Client: The target is the DSP-PTPase phosphatase fused to NAD+ kinase domain-containing protein from Prolixibacteraceae, possibly just one domain of it.

Target sequence: MKTFTLLLFSYVILLFNAPFAYASTLQKKGVPEIEELDIAPNLYKSDNMFFSGQPNLETFEWLKEQGVDLVINLRTDDENEDFAEEAFNEEEMVAKLKMKYISLPVAGYDGYTPENLEKFAEALDGKYKKVLIHCGSAGRVTYFMMAYLVEYKGYKLADAIAFGEQIKFSFPLEYLLKDEVDWKLK

Starting minibinder: REERRRRQRAFLRDLYEQARRDYADDPAAQAFLRENVAPHLDSDDFANTYHDVSADLLFYLEYLKAARGE

Predicted complex (target, then binder):
């Protein structure tokens, strides 16, 4: 029986064994509810948080009207430069709309690091009424939110997966979270 | 910019084609590639999706390697 096989059984066993005590004795955190909004493609809302791909100008203006006062942009500098040439400078426009702007570039696979997750968590620990977190197509946002919920908010992996599946998550992130130390070292 | 985008498309396509060959005997892997990667290879929305799709594929390939003891 190889180490990989034992890790897979550990995931399954943990999920099975936790429900007996969990269902009978504890009030657990539920999966945060996600609403997909019709006003733009790839736009989602949960409580005071919005998640999206790249917003256009009308979407940023609408978000300001909803009370958003913080924008966290996970796109790379190259992506933002391309968008500025094709549409508008996002940082300048967000400032014009009187929202705070945080750039936290995530360069695909290599950008999924514990250091970037820590910066993400620090941004969410700041003061804001409502926040937009966005990237190009909501994928990076989904993974970072799932990891944040587990590592910083005490959610169970299964609940974080159920959260992510309401947005863009489509494969088993639990392998990454089980190896949180290894994920941070990658 | 156009050159960077061209290199990104070539990288993703090469990775996709290699994965198709390497996991030809794995129907779930073939379904993942067809459903989650192939639609983006020639998409007009590539500039928005590249970093997410390439990361998803690389993470999935790491999962497949681990599952096969590679």
């Amino acid at each position: 029986m190889k180490t990989f096989t034992l890790l897979l059984f550990s995931y399954v066993i943990l999920l099975f064994n936790a429900p007996f005590a969990y269902a009978s004795t504890l009030q657990k955190k539920g999966v945060p509810e996600i609403e997909e909004l019709d006003i733009a493609p790839n736009l989602y809302k949960s409580d005071n948080m919005f998640f999206s791909g790249q917003p256009n100008l009308e979407t940023f203006e609408w978000l300001k009207e909803q009370g958003v006062d913080l924008v966290i942009n996970l796109r790379t500098d190259d992506e933002n430069e391309d968008f500025a040439e094709e549409a508008f400078n996002e940082e300048e426009m967000v400032a014009k709309l009187k929202m705070k702007y945080i750039s936290l570039p995530v360069a695909g696979y290599d950008g999924y690091t514990p250091e970037n997750l820590e910066k993400f968590a620090e941004a969410l620990d700041g003061k804001y009424k409502k926040v937009l977190i966005h990237c190009g197509s909501a994928g990076r946002v989904t993974y970072f939110m799932m990891a944040y919920l587990v590592e910083y908010k005490g959610y169970k992996l299964a609940d974080a997966i159920a959260f992510g599946e309401q947005i863009k998550f489509s494969f088993p992130l639990e392998y990454l979270l089980k190896d949180e130390v290894d994920w941070k070292l990658k | 910019r156009e050159e960077r985008r061209r290199r990104q498309r070539a990288f993703l396509r090469d990775l996709y084609e290699q994965a198709r060959r390497d996991y030809a005997d794995d129907p779930a892997a073939q379904a993942f590639l067809r459903e989650n990667v192939a639609p983006h290879l020639d998409s007009d929305d590539f500039a928005n999706t590249y970093h997410d799709v390439s990361a998803d594929l690389l993470f999935y390939l790491e999962y497949l390697k681990a599952a096969r003891g590679e």

Consultant: All structures and binding outcomes here are computed, not measured.

Client: Would one expect the p.Arg4His + p.Arg5Met mutant to bind less well than the starting template?

Consultant: No, comparable binding is expected. In the binder's first helix, Arg4 forms salt bridges with target Asp78 and Asp82, and Arg5 with Asp82 and Glu86. His4 still touches Asp78 and hydrogen-bonds to Asp82, while Met5 only grazes Asp82. Polar contact may be enough here. The template stays.

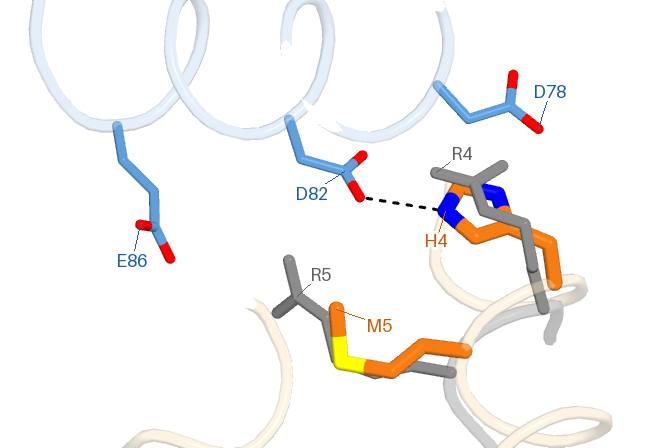
The p.Arg4His + p.Arg5Met swaps near target Asp78, Asp82 and Glu86, with old side chains gray, new ones orange and target residues blue. Dashes in these pictures mark polar contacts in a single prediction; the text counts only contacts that most of the models share.

Client: Would p.Glu62Leu + p.Ala67Asp hurt how this binder sticks?

Consultant: Yes, it's predicted to hurt badly. In the third helix, binder Glu62 lies against target Tyr109 and hydrogen-bonds to it, which leucine cannot do; Ala67 has no stable contact. The mutant can't be placed reliably, so the cause is uncertain.

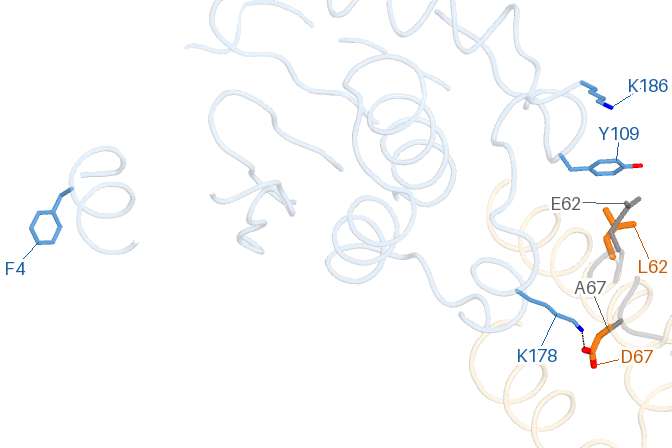
The p.Glu62Leu + p.Ala67Asp swaps, with target Tyr109, Lys178 and Lys186.

Client: Quick check on p.Ala38Gly + p.Leu58Ile: gain, loss or wash?

Consultant: A predicted wash, so neither is kept. Binder position 38, in the second helix, has no lasting target contact either way, and Ile58 meets target Tyr109 as leucine does. Binder Glu62 loses touch with Tyr109, so that contact alone seems dispensable.

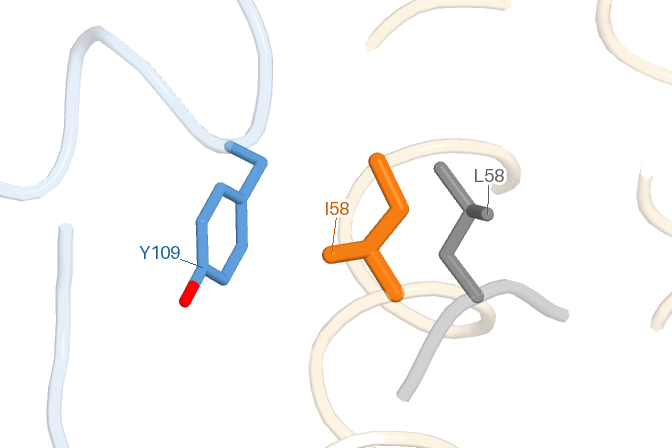
The p.Leu58Ile swap beside target Tyr109.

Client: Describe the change in predicted affinity from p.Arg4Ala + p.Ala66Gly.

Consultant: Predicted affinity falls. Ala4 gives up arginine's salt bridges to target Asp78 and Asp82 and, unlike histidine, offers nothing in return. Binder Arg5 also loses target Glu86. Position 66 makes no stable contact, but glycine could loosen the third helix, so either swap may contribute.

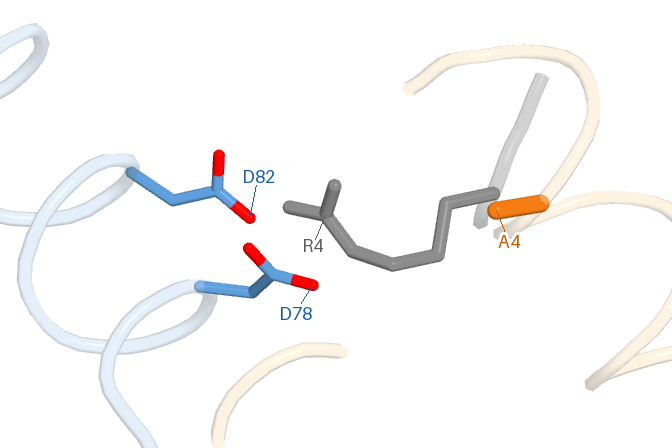
The p.Arg4Ala swap facing target Asp78 and Asp82.

Client: Should we anticipate weaker binding from p.Leu58Phe + p.Tyr63Phe?

Consultant: No, about the same is anticipated, and the template stands. Phe58 takes over leucine's contact with target Tyr109, while the binder's ring at 63 trades target Tyr175 for Phe171. Binder Ala55 loses target Gly108 and Tyr109, so the changes may offset each other.

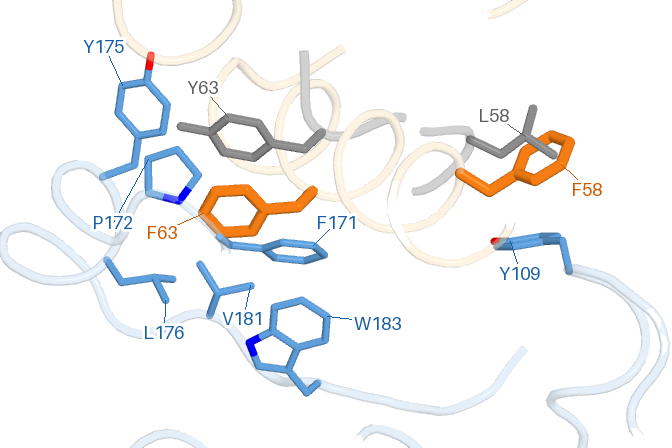
The p.Leu58Phe + p.Tyr63Phe swaps, with target Tyr109, Phe171 and Tyr175.

Client: Would p.Leu58Val + p.Glu62Val weaken the binder's hold?

Consultant: Yes, it's predicted to. Val58 still reaches target Tyr109, but Val62 loses glutamate's contact and hydrogen bond there, and binder Ala55 slips off that ring too. New contacts with target Tyr175 apparently don't compensate. Valine also suits helices poorly, which may add to the cost.

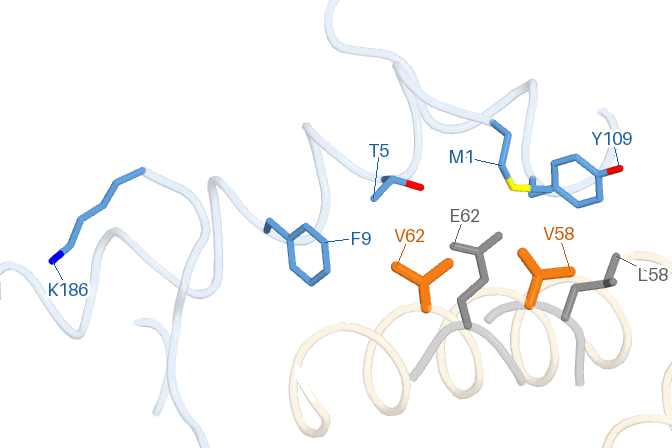
The p.Leu58Val + p.Glu62Val swaps near target Tyr109.

Client: Gain, loss or wash for p.Arg1Asn + p.Asn48Ala?

Consultant: A large predicted loss. At the binder's tip, Asn1 replaces arginine's salt bridge to target Glu85 with hydrogen bonds to Asp82 and Glu85. In the third helix, Ala48 stays against target Gly136 but lacks asparagine's hydrogen bond to Arg75. That bond may be an anchor, though the swaps aren't tested separately.

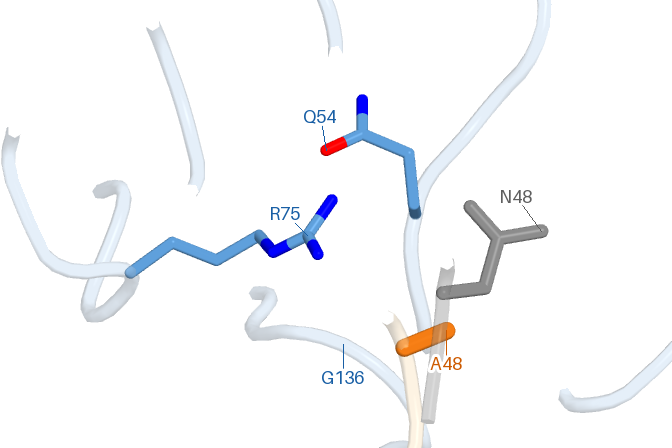
The p.Asn48Ala swap, with target Gln54, Arg75 and Gly136.

Client: What happens to predicted affinity with p.Ala47His + p.Ala66Leu?

Consultant: It drops. Binder Ala47 hydrogen-bonds through its backbone to target Arg75, whereas His47 only brushes Arg75, Glu79 and Glu86. The bulkier ring may prevent a close backbone approach. Leu66, like alanine, finds no stable partner, and binder Glu62 loses target Tyr109.

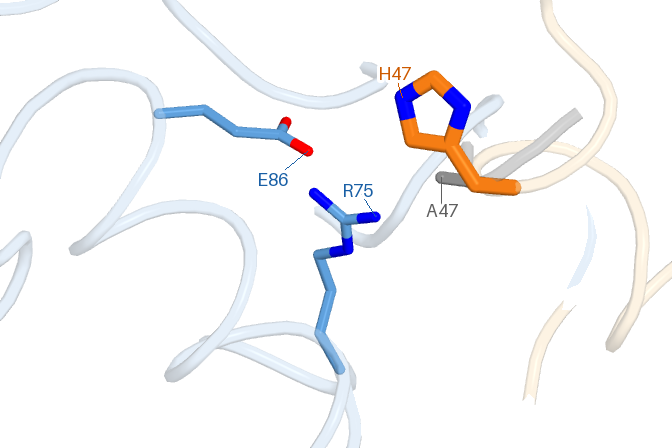
The p.Ala47His swap near target Arg75 and Glu86.

Client: Would you expect p.His51Asn + p.Phe59Tyr to bind less well than the template?

Consultant: Yes, weaker binding is expected. Binder His51 nestles among target Thr76, Glu79, Ala107, Gly108 and Arg140, hydrogen-bonding to the Gly108 backbone. The shorter Asn51 bonds to Glu79 instead and otherwise keeps only Arg140, perhaps filling the site less well. The binder's ring at 59 retains target Tyr109 but exchanges Tyr112 for Tyr143.

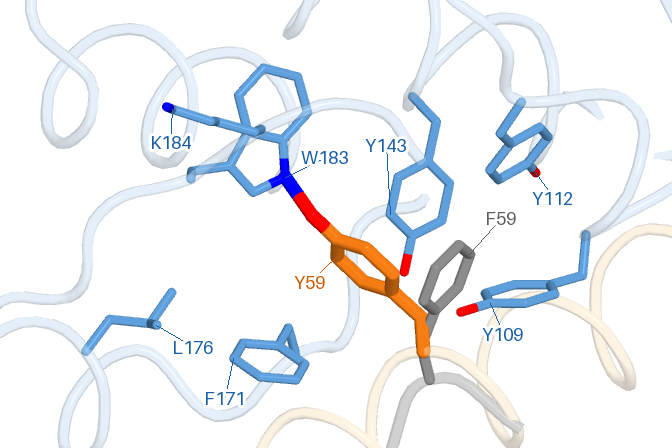
The p.Phe59Tyr swap among target Tyr109, Tyr112, Tyr143 and Phe171.

Client: Would p.Phe59Asn + p.Tyr60Phe hurt binding?

Consultant: No, it should help, according to the prediction, and this mutant becomes the template. Asn59 keeps target Tyr109 and trades Tyr112 for Phe171. Binder Tyr60 hardly reaches Phe171, but Phe60 settles against it and Pro172, and binder Phe32 joins in. Better nonpolar contact with this target loop plausibly outweighs the hydrogen bonds lost by binder His51 and Asp56.

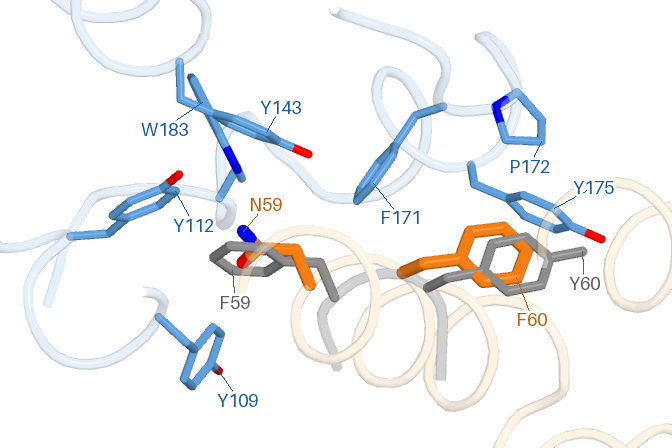
The p.Phe59Asn + p.Tyr60Phe swaps, with target Tyr109, Tyr112, Phe171 and Pro172.

Client: Is p.His51Lys + p.Asn59Asp a gain, a loss or a wash?

Consultant: A heavy predicted loss, with no trustworthy placement of the binder. In the template, His51 touches target Glu79, Ala107 and Arg140, and Asn59 touches Tyr109 and Phe171. Lysine might be repelled by Arg140, and aspartate would be costly to bury among aromatic rings, but both ideas are conjecture.

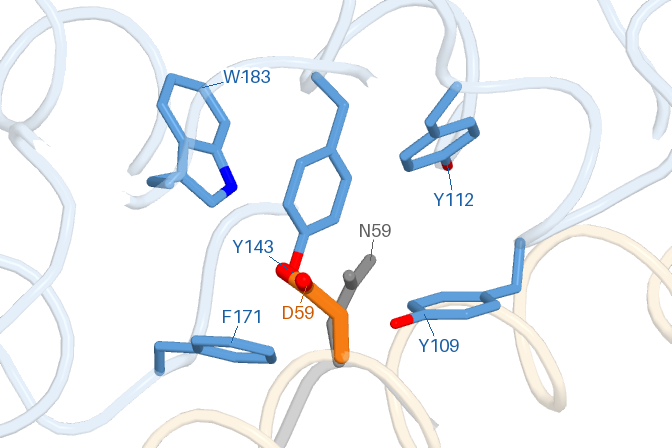
The p.Asn59Asp swap laid onto the template's pose, with target Tyr109, Tyr112, Tyr143 and Phe171.

Client: Describe how p.Arg1Lys + p.Glu62Ile changes predicted affinity.

Consultant: It falls sharply. Lys1 stays positive, with salt bridges to target Glu85 and Glu86 in place of Asp82 and Glu85. Ile62 touches target Tyr109, as glutamate does. The contacts don't explain so large a drop, though every mutant with a hydrophobic residue at 62 has fared worse.

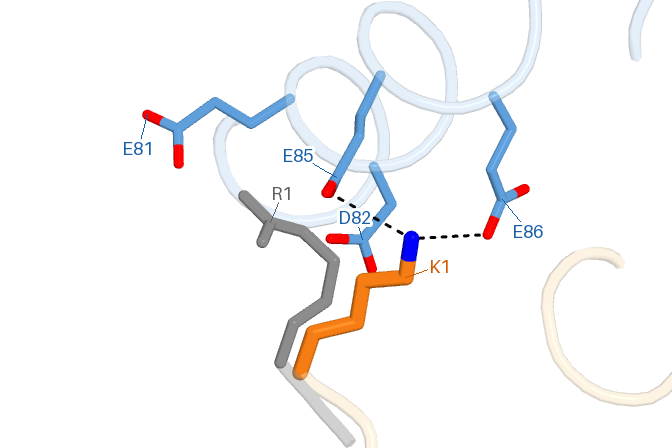
The p.Arg1Lys swap near target Asp82, Glu85 and Glu86.

Client: Would one anticipate poorer binding from p.His51Gln + p.Leu58Gln?

Consultant: No, one would anticipate better binding, and both swaps enter the template. Gln51 gives up target Ala107, keeps Glu79 and Arg140, and restores the hydrogen bond to the Gly108 backbone. Its neutral amide reaches farther than asparagine's, which may suit this spot between opposite charges. Gln58 preserves leucine's contact with target Tyr109 and may share the credit.

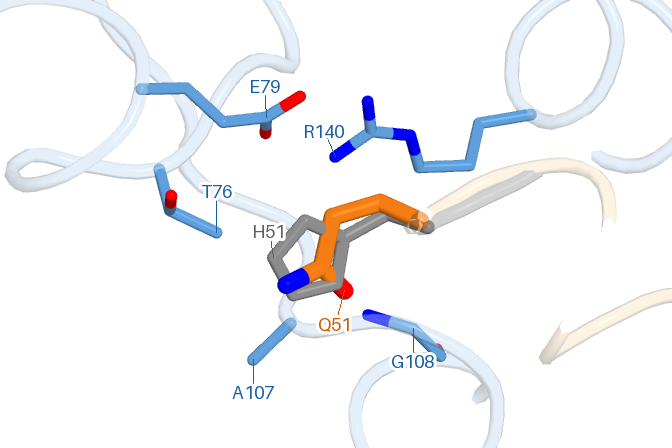
The p.His51Gln swap among target Glu79, Ala107, Gly108 and Arg140.

Client: Would p.Arg1Gln + p.Asn59Val hurt how it sticks?

Consultant: No, it's predicted to help, giving a new template. Gln1 abandons the salt bridges to target Asp82 and Glu85, but still touches Asp82 and hydrogen-bonds to Glu86. Val59 keeps asparagine's current neighbors, target Tyr109, Tyr112 and Phe171, and adds Tyr143. A compact nonpolar group plausibly suits that aromatic cluster, although its effect isn't isolated.

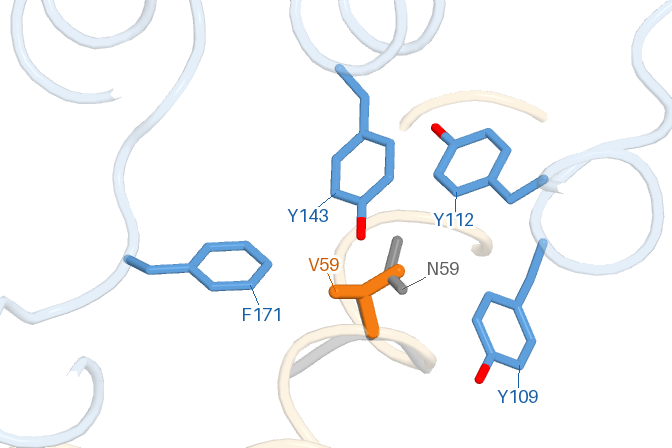
The p.Asn59Val swap among target Tyr109, Tyr112, Tyr143 and Phe171.

Client: Quick check on p.Val59Pro + p.Phe60Arg: gain, loss or wash?

Consultant: A large loss is predicted. Pro59 loses target Tyr112 and Tyr143 and may kink the third helix. Arg60 hydrogen-bonds to the target's Ser170 backbone and keeps Pro172, but forfeits phenylalanine's contacts with Phe171 and Tyr175. Binder Asp26, Ala28 and Phe32 also lose contacts along that stretch, suggesting the whole patch loosens.

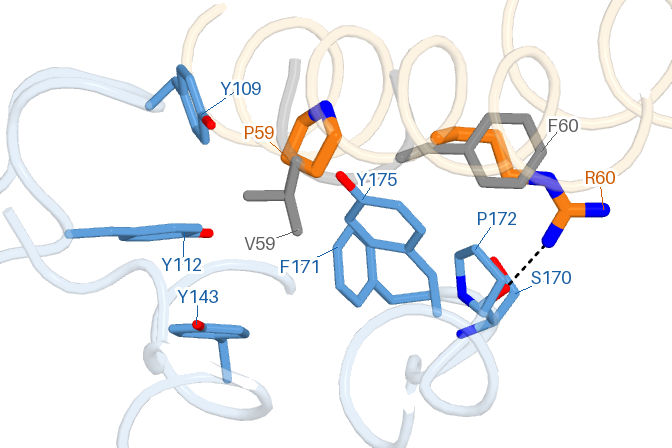
The p.Val59Pro + p.Phe60Arg swaps, with target Tyr112, Tyr143, Ser170, Phe171 and Tyr175.

Client: How does predicted affinity respond to p.Ala28Phe + p.Asn48Tyr?

Consultant: It falls steeply, and the mutant's position on the target is unresolved. In the template, second-helix Ala28 rests against target Pro172 and Tyr175, while Asn48 bonds to Arg75 beside Gly136. Large rings could crowd either site, but that remains a guess.

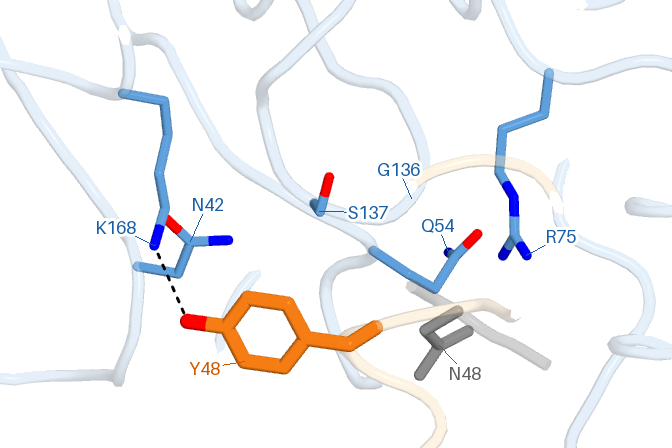
The p.Asn48Tyr swap, with target Arg75, Gly136 and Ser137.

Client: Would you expect p.Val59Phe + p.Tyr63Ala to bind less well than the template?

Consultant: Yes, weaker binding is expected. Phe59 keeps all of valine's partners and adds target Phe4. Binder Tyr63 spans target Phe171, Leu176, Val181 and Lys184, whereas Ala63 reaches only Phe171. That lost coverage is a likely cost, though the larger residue at 59 may also shift the fit.

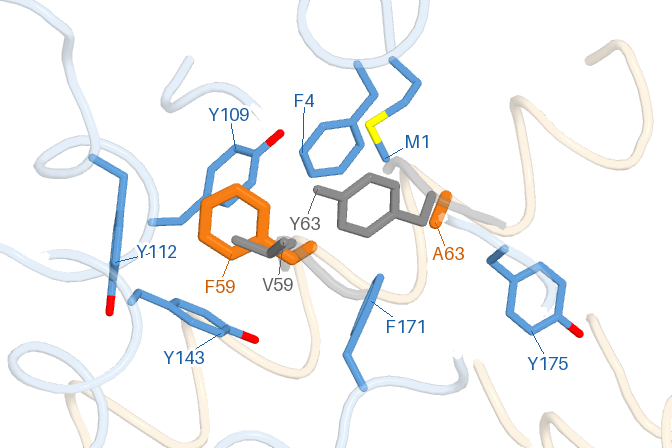
The p.Val59Phe + p.Tyr63Ala swaps, with target Phe4, Tyr109, Tyr112, Tyr143 and Phe171.

Client: Would p.Arg5Leu + p.Ala55Trp hurt binding?

Consultant: Yes, it's predicted to hurt greatly. Leu5 drops the salt bridges to target Asp82 and Glu86, but the mutant with methionine there tolerated that. Suspicion therefore falls on the tryptophan. Binder Ala55 fits against target Gly108, Tyr109 and Tyr112; with Trp55, both it and binder Val59 lose Tyr112, as though the bulk wedges the helix away.

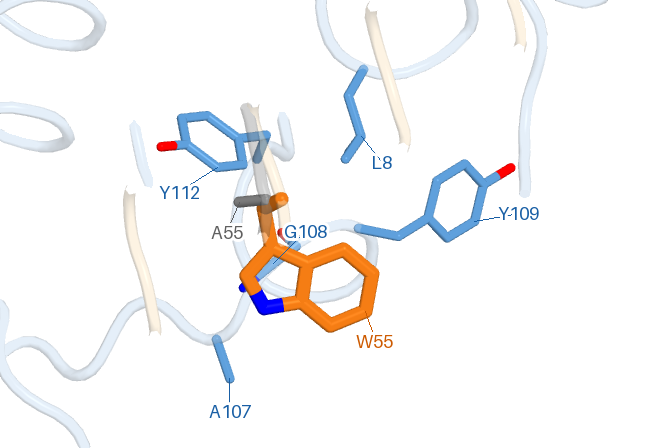
The p.Ala55Trp swap against target Gly108, Tyr109 and Tyr112.

Client: Which design comes out best overall?

Consultant: The template carrying p.Arg1Gln + p.His51Gln + p.Leu58Gln + p.Phe59Val + p.Tyr60Phe. It is predicted to bind far better than the start, with a confidently modelled interface.

Final sequence: QEERRRRQRAFLRDLYEQARRDYADDPAAQAFLRENVAPHLDSDDFANTYQDVSADLQVFLEYLKAARGE

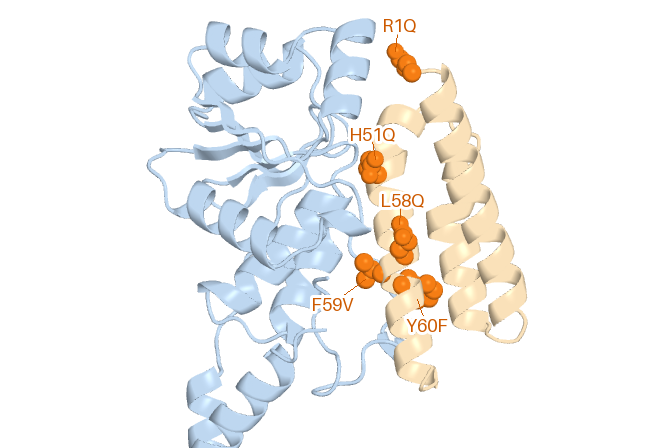
The final complex, with the target pale blue, the binder pale orange and side chains that differ from the start as orange spheres.

Client: What does this target want from a binder?

Consultant: The predictions favor a closely seated third helix, polar at one end and largely nonpolar toward the other. Since swaps come in pairs, individual preferences are inferences.

At the polar end, they favor binder Ala47 and Asn48 bonding to target Arg75, and Gln51 reaching the Gly108 backbone. Binder Asp52, never varied, bonds to the target backbone from Ser137 to Arg140 and pairs with Arg140's charge.

Farther along, they favor a small residue at binder 55, compact valine at 59 among the target's aromatic rings, phenylalanine at 60 against target Phe171, Pro172 and Tyr175, and an aromatic at 63. Binder Ala28 and Phe32 support that patch. Position 58 accepts varied side chains, while 62 does best left as glutamate.

Facing the target's acidic Asp78, Asp82 and Glu86, binder position 4 seems to need a charged or hydrogen-bonding side chain, but positive charge looks optional at 1 and 5.

The predictions argue against mutants with bulk at binder 28, 47, 48 or 55, lysine at 51, aspartate or proline at 59, arginine at 60, hydrophobic residues at 62, or alanine at 4, 48 or 63.